# Shaping a minibinder against NHP2-like protein 1

A histidine stands on one helix of NHP2-like protein 1, a eukaryotic RNA-binding protein, with leucines and acidic residues nearby. A helical minibinder of 74 residues was mutated against this target, each variant being built on the best design so far, called the working design. All structures and effects described here were computed, and none was measured in an assay.

Target sequence: LPYPTTTTHTHAHRDVEQEVNPKAYPLADAQLSKTILDLVQQASNYKQLRKGANEATKTLNRGLAEFIVMAADAEPLEIILHLPLLCEDKNVPYVFVRSKQALGRACGVSRPVIATSVTIKEGSQLKPQIQSIQQAIERLLV

Starting binder: DEAEEWRRWRERIRRFFRRHRDVYYEMYRRVEDGGFDDDADFDAFLGLFDLSDEDRELFRLFFRSLLYILRDGV

Folding the sequences together gives this model.
């Protein structure tokens, strides 16, 4: 299997952050997660947000995504693992937050959301915050 | 450690995608257009390409995830 595993049988090395699936990488810490979710909410208000894994996939294929947020507790997680692949192909930053419930709330809906896309909008007032989040995501990868 | 394992996994996935970009987008287009009749139909589609066993399993995984998210799974 091409996935990293956590089967280092002699001991567990990961932080005890609740047995997060290692395929949900990169995972935002609590502070960055709050910043990401706040920006998702603002993107919704500025009509720069697409909600759901299907909509996120469409924005990536069409070149319309600034960055992608996914939920690490999607069940099964494998249903959204094509999104990191598309993001790498399209050079779009991507990140996981822990909770699909929190992502749903940030999107302004009463249901869980397992993926969302903050979309490109010319002249957007959110551009500085989007760029800041993109840079923060890149630091997680190094 | 975990960060290095993830980096190796990402590089493996990037190589997979570079090798098979056209197959992935053709699969996606067909799933959007009504998908495949059954598993045999999907396997016949994969048979059109020269894929390793590992790459076939990755495509089967992505096929199942695409079917799920196109139904009601958003």
């Amino acid at each position: 299997l091409p996935y990293p595993t956590t089967t280092t049988h002699t001991h567990a090395h990961r932080d005890v952050e609740q047995e997060v699936n290692p395929k949900a990488y990169p995972l935002a810490d609590a502070q960055l997660s709050k910043t990401i979710l706040d920006l998702v909410q603002q993107a919704s208000n500025y009509k720069q947000l697409r909600k759901g894994a299907n909509e996120a996939t469409k924005t990536l294929n069409r070149g319309l995504a600034e960055f992608i947020v996914m939920a690490a507790d999607a069940e099964p997680l494998e249903i959204i693992l094509h999104l990191p692949l598309l993001c790498e192909d399209k050079n779009v930053p991507y990140v996981f937050v822990r909770s699909k419930q929190a992502l749903g709330r940030a999107c302004g809906v009463s249901r869980p959301v397992i993926a969302t896309s903050v979309t490109i909008k010319e002249g957007s007032q959110l551009k500085p915050q989007i760029q800041s989040i993109q840079q923060a995501i890149e630091r997680l990868l190094v | 450690d975990e960060a290095e394992e993830w980096r190796r996994w990402r590089e493996r996935i990037r190589r997979f995608f570079r090798r098979h970009r056209d197959v992935y987008y053709e699969m996606y287009r067909r799933v959007e257009d009504g998908g495949f009749d059954d598993d045999a139909d999907f396997d016949a589609f994969l048979g059109l390409f020269d894929l390793s066993d590992e790459d076939r399993e990755l495509f089967r995984l992505f096929f199942r995830s695409l079917l799920y998210i196109l139904r009601d799974g958003v």

## Variant 1: F62->N

The mutation F62->N, in the binder's third helix, was predicted to impair binding. Neither the starting design nor the variant could be placed reliably on the target, so no contact explained the effect of trading an aromatic ring for a small polar amide.

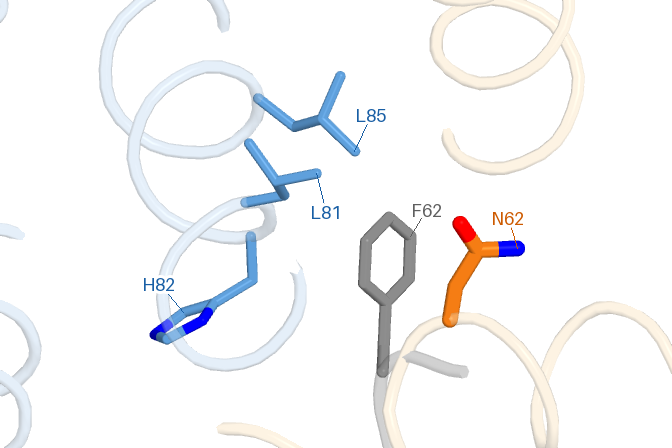
Binder mutation F62->N near target L81, H82 and L85, with the old side chain in gray, the new one in orange and target residues in blue. Throughout, dashed lines are the polar contacts of just the one model drawn; the text goes by what most predictions agree on, which may be fewer bonds.

## Variant 2: R21->F

With R21->F, in the first helix, predicted affinity was lower. A positive charge gave way to a hydrophobic ring, but the binding position was uncertain both before and after, leaving the cause open. The starting sequence remained the working design.

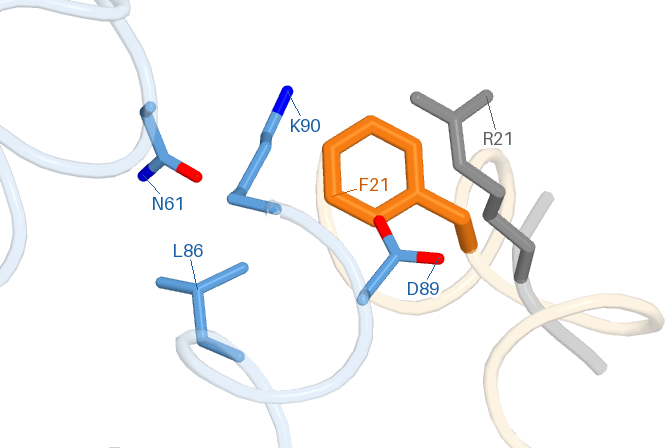
Binder mutation R21->F near target N61, L86, D89 and K90.

## Variant 3: L66->F

The L66->F variant was predicted to bind far better. The binder now settled into a defined position, with F66 of its third helix lying against target H82. A flat phenyl ring offers a histidine a broader surface than branched leucine does, which may have helped to seat the helix. This variant became the working design.

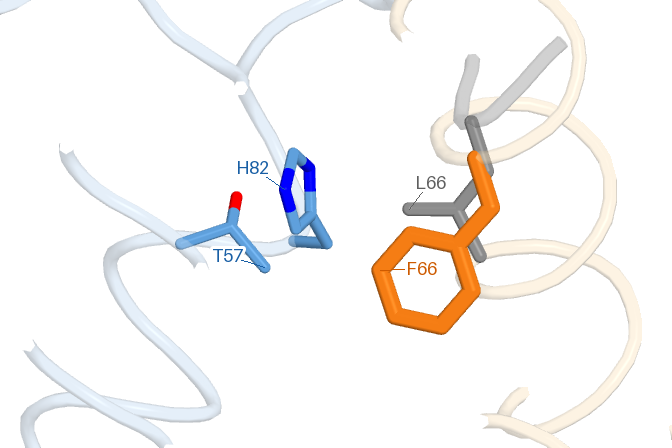
Binder mutation L66->F beside target T57 and H82.

## Variant 4: W6->F

W6->F was predicted to be strongly deleterious. Near the start of the first helix, the tryptophan had rested on target Y3, P4 and Y25, whereas phenylalanine lay against Y25 and L141.

Binder W9 also lost its packing on target P4 and its hydrogen bond to the P2 backbone, and binder R10 lost its hydrogen bond to the L141 backbone. A new contact between binder V74 and target I114 did not compensate. The larger indole probably helped hold the target's N-terminal segment against the helix.

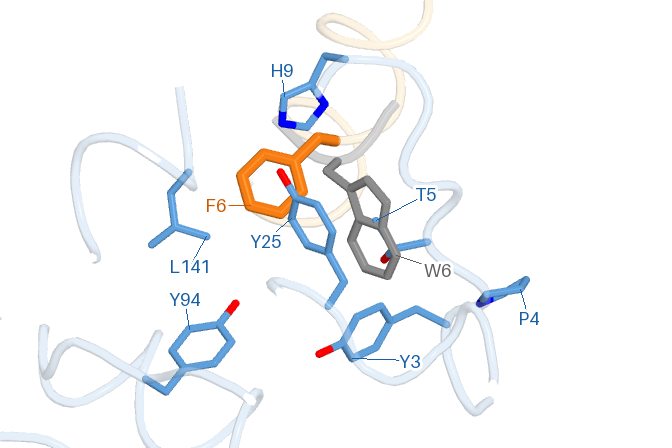
Binder mutation W6->F among target Y3, P4, Y25 and L141.

## Variant 5: F17->V

Predicted affinity fell sharply with F17->V. From the first helix, F17 had covered target L85, L86 and D89, and with valine the complex had no dependable arrangement. Valine is hydrophobic too, but it was probably too short to span the leucines, and its β-branched shape suits a helix less well.

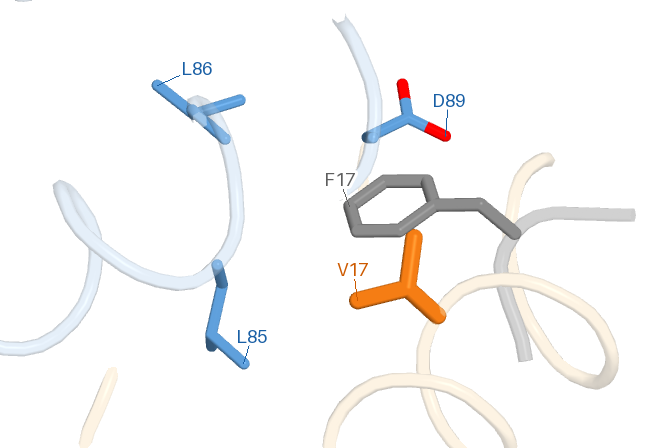
Binder mutation F17->V facing target L85, L86 and D89.

## Variant 6: S65->P

S65->P was predicted to impair binding severely. This third-helix serine had sat against target H82, hydrogen bonding to it and to the backbone of E78. Proline, which has no hydroxyl and tends to distort helices, packed on target I79 instead.

The binder shifted as well. Its W6 left target Y3 and Y25 for P22, and its W9 lost the hydrogen bond to the P2 backbone while gaining contact with K23. Lost polar contacts and helix strain could both have contributed.

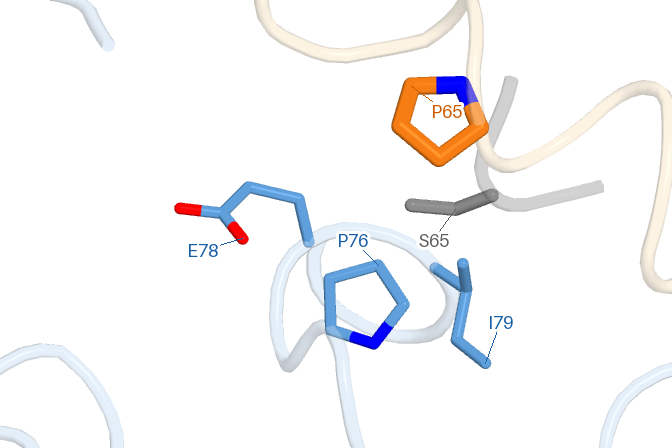
Binder mutation S65->P near target P76, E78 and I79, with the old binder superimposed on the new pose.

## Variant 7: S65->Q

The S65->Q variant was predicted to bind much worse. Where serine had linked target E78 and H82, glutamine left the binder without a reliable placement. Since glutamine can form hydrogen bonds and is comfortable in helices, polarity alone seemed insufficient. The spot probably required a short side chain with its hydroxyl close to the backbone.

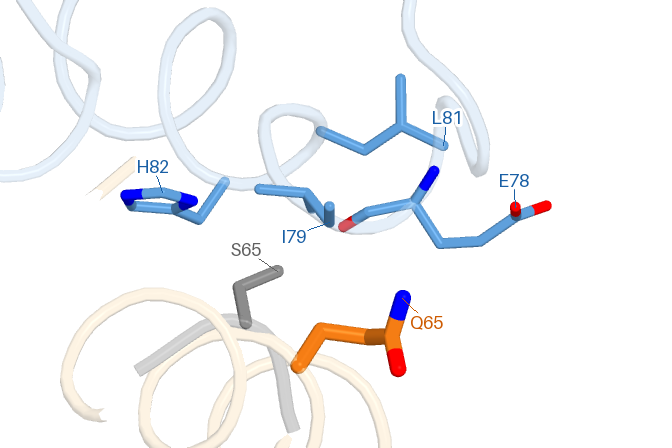
Binder mutation S65->Q near target E78, I79, L81 and H82, with the variant overlaid on the earlier design's pose.

## Variant 8: I13->M

For I13->M, in the first helix, predicted affinity was lower. Isoleucine had packed against target L85 and E88, but methionine only grazed L85. The binder moved, its W6 exchanging target P4 and Y25 for P22 and its W9 losing the hydrogen bond to the P2 backbone. Although binder R10 and R21 gained packing, the compact isoleucine apparently fitted better than a long, flexible chain.

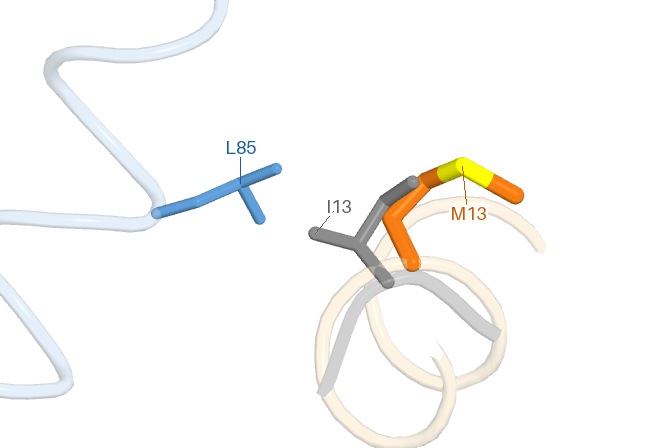
Binder mutation I13->M beside target L85, with the old binder superimposed on the new pose.

## Variant 9: E2->P

E2->P was predicted to be neutral. The glutamate had merely brushed target T7, while proline packed on T6, and binder V74 gained contact with target I114. Proline is often tolerated at the start of a helix, where its missing amide hydrogen costs little. The mutation was not kept, and the working design still carried only L66->F.

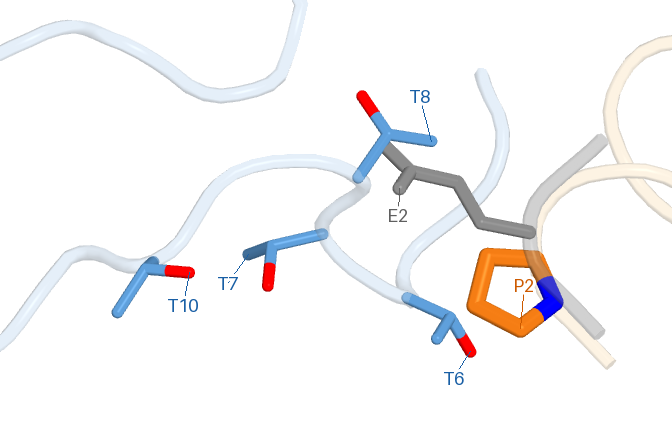
Binder mutation E2->P near target T6, T7, T8 and T10.

## Variant 10: R21->L

R21->L was predicted to be highly deleterious. In the working design, R21 formed a salt bridge with target D89, and with leucine in its place no clear binding position emerged. A hydrocarbon side chain cannot pair with a carboxylate, so the missing charge was a likely cause.

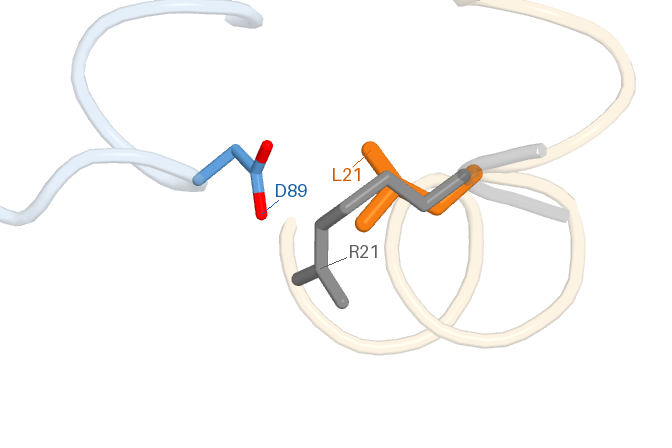
Binder mutation R21->L opposite target D89, with the variant overlaid on the earlier design's pose.

## Variant 11: F17->K

With F17->K, the binder was predicted to bind far worse. The ring's packing on target L85, L86 and D89 gave way to an uncertain complex. Lysine could in principle have paired with D89, but its charged tip is a poor partner for leucines. Together with the valine result, this suggested a need for broad nonpolar coverage.

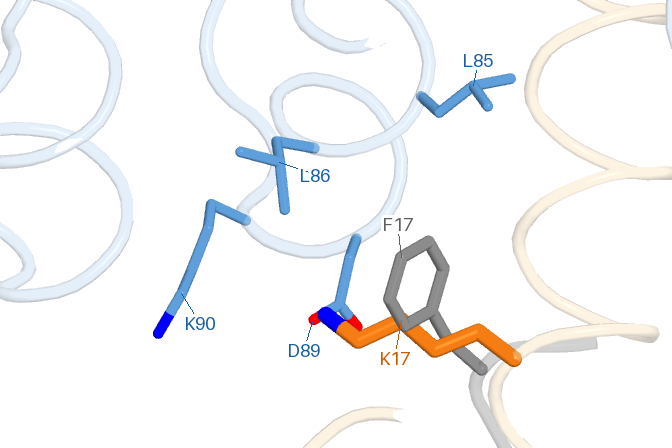
Binder mutation F17->K near target L85, L86, D89 and K90, with the variant overlaid on the earlier design's pose.

## Variant 12: R21->Q

R21->Q lowered predicted affinity by a wide margin. Glutamine is polar, but it could not reproduce arginine's salt bridge to target D89, and the binder's placement became unreliable. Phenylalanine, leucine and glutamine all lacked arginine's positive charge and long reach, either of which may have mattered.

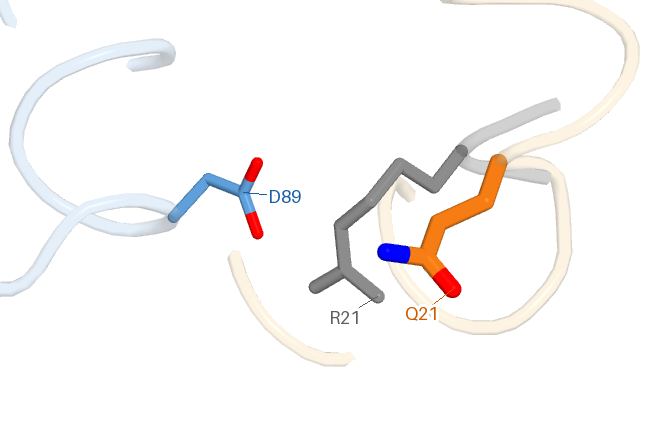
Binder mutation R21->Q opposite target D89, with the variant overlaid on the earlier design's pose.

## Variant 13: E32->S

The mutation E32->S was predicted to improve binding. Late in the first helix, the glutamate had made only glancing contact with target K58, and serine made no consistent contact at all. Binder V74 gained packing on target I114, but that had also happened in variants 4 and 9 without a net benefit, so the contacts did not explain the gain. The working design now carried L66->F/E32->S.

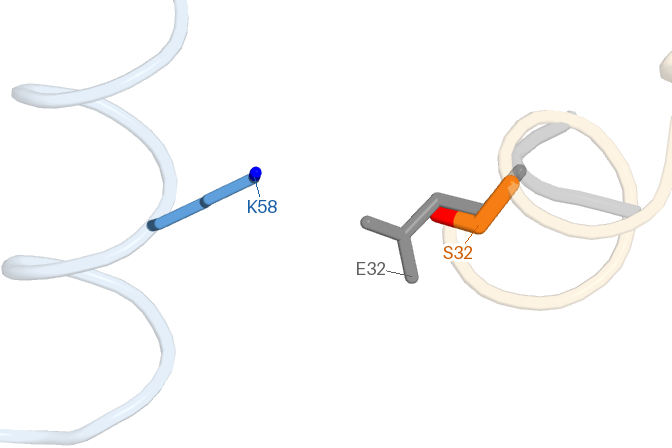
Binder mutation E32->S near target K58.

## Variant 14: L70->V

L70->V was predicted to impair binding greatly. Neither side chain at this third-helix position touched the target consistently. Elsewhere, however, binder F17 and F62 both lost contact with target L86, and binder L61 with target L81. The leucine may have supported the binder's own fold, keeping the contact residues aligned in a way that the shorter valine could not.

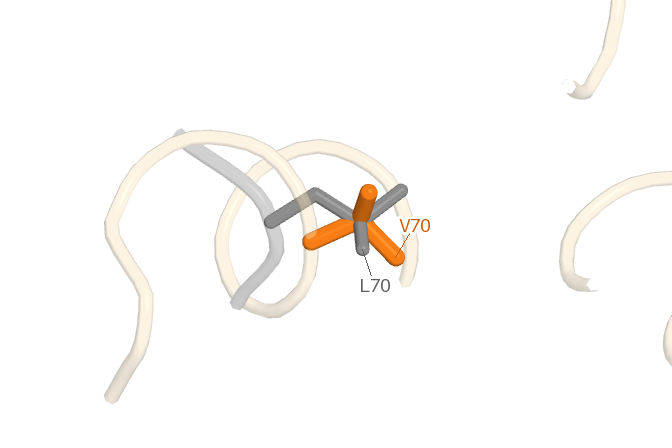
Binder mutation L70->V, with no target residue close enough to be drawn.

## Variant 15: W6->F

Introduced into the working design with S32, W6->F gave much lower predicted affinity. As in variant 4, the smaller ring gave up target Y3 and P4, kept Y25 and reached L141. Binder W9 lost its hydrogen bond to the target P2 backbone and its packing on P4 and P84. The recurrence supported the idea that the two tryptophans engaged the target's N-terminus together.

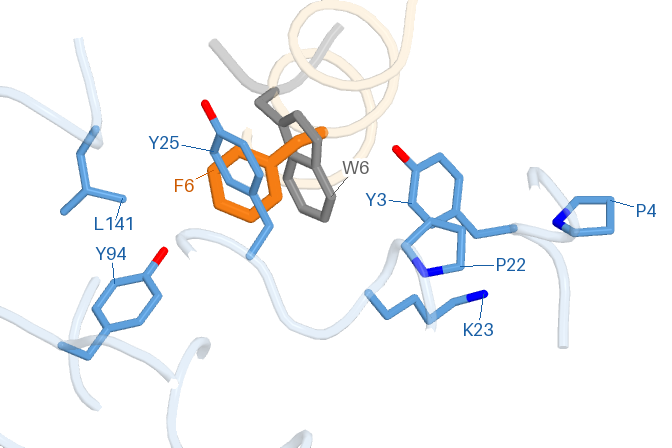
Binder mutation W6->F among target Y3, P4, P22, K23, Y25 and L141.

## Variant 16: S65->Q

In the same background, S65->Q was predicted to be strongly deleterious. The serine's hydrogen bonds to target H82 and the E78 backbone were again replaced by a complex of uncertain geometry. The mutation at position 32 had evidently not made a longer side chain acceptable here.

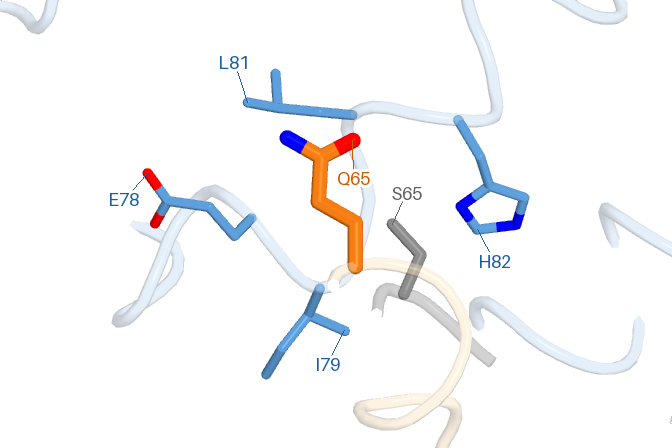
Binder mutation S65->Q near target E78, I79, L81 and H82, with the variant overlaid on the earlier design's pose.

## Variant 17: Y24->F

The Y24->F variant was predicted to bind far worse. This first-helix tyrosine had packed on target N61 and L86 and hydrogen bonded to N61, while the phenylalanine variant found no trustworthy position. Because the two side chains differ only by a hydroxyl, the bond to N61 was the most likely missing ingredient.

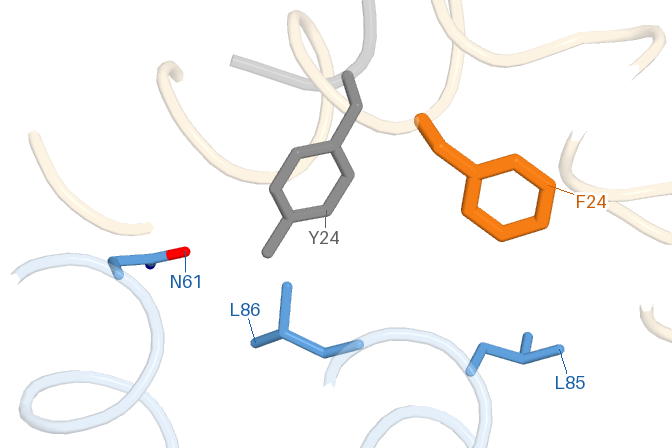
Binder mutation Y24->F beside target N61, L85 and L86.

## What the target wants from a binder

The best design overall carried L66->F/E32->S. It was predicted to bind far better than the start, and its interface was modelled with confidence.

Final binder: DEAEEWRRWRERIRRFFRRHRDVYYEMYRRVSDGGFDDDADFDAFLGLFDLSDEDRELFRLFFRSFLYILRDGV

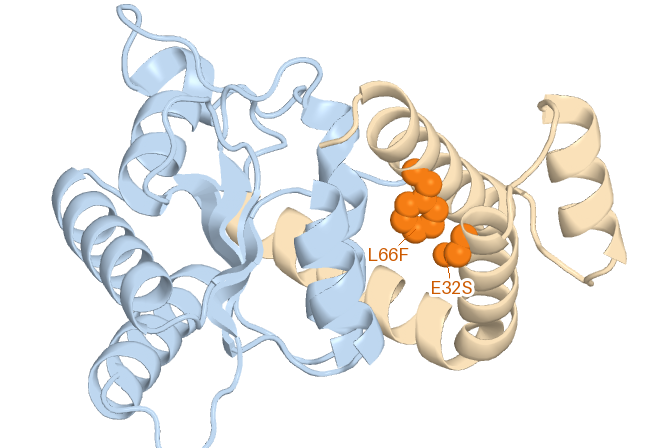
The whole final complex, with the target in pale blue, the binder in pale orange and the side chains that differ from the start as orange spheres.

Around target H82, the predictions favored an aromatic ring at binder position 66, which also reached target T57 in the final design, and a small hydrogen-bonding serine at 65. Binder L61 and F62 completed this cluster. Over target L85 and L86, they favored broad or well-shaped hydrophobic side chains, namely F17 and I13. The target's N-terminal segment was better served by tryptophan than by phenylalanine at binder position 6, with W9 alongside.

Specific polar partners bordered this core. The predictions favored arginine at binder position 21 for target D89, and tyrosine with its hydroxyl at 24 for target N61. Binder R10 and R14 formed salt bridges with target E88, although neither was varied. Away from direct contact, leucine was preferred to valine at binder position 70 and serine to glutamate at 32, while position 2 tolerated proline.

The predictions argued against shrinking the binder's aromatic anchors, placing a charge over the target's leucines, lengthening S65 or replacing it with proline, and removing the charge of R21 or the hydroxyl of Y24. Even conservative substitutions were predicted to be costly at these closely fitted positions.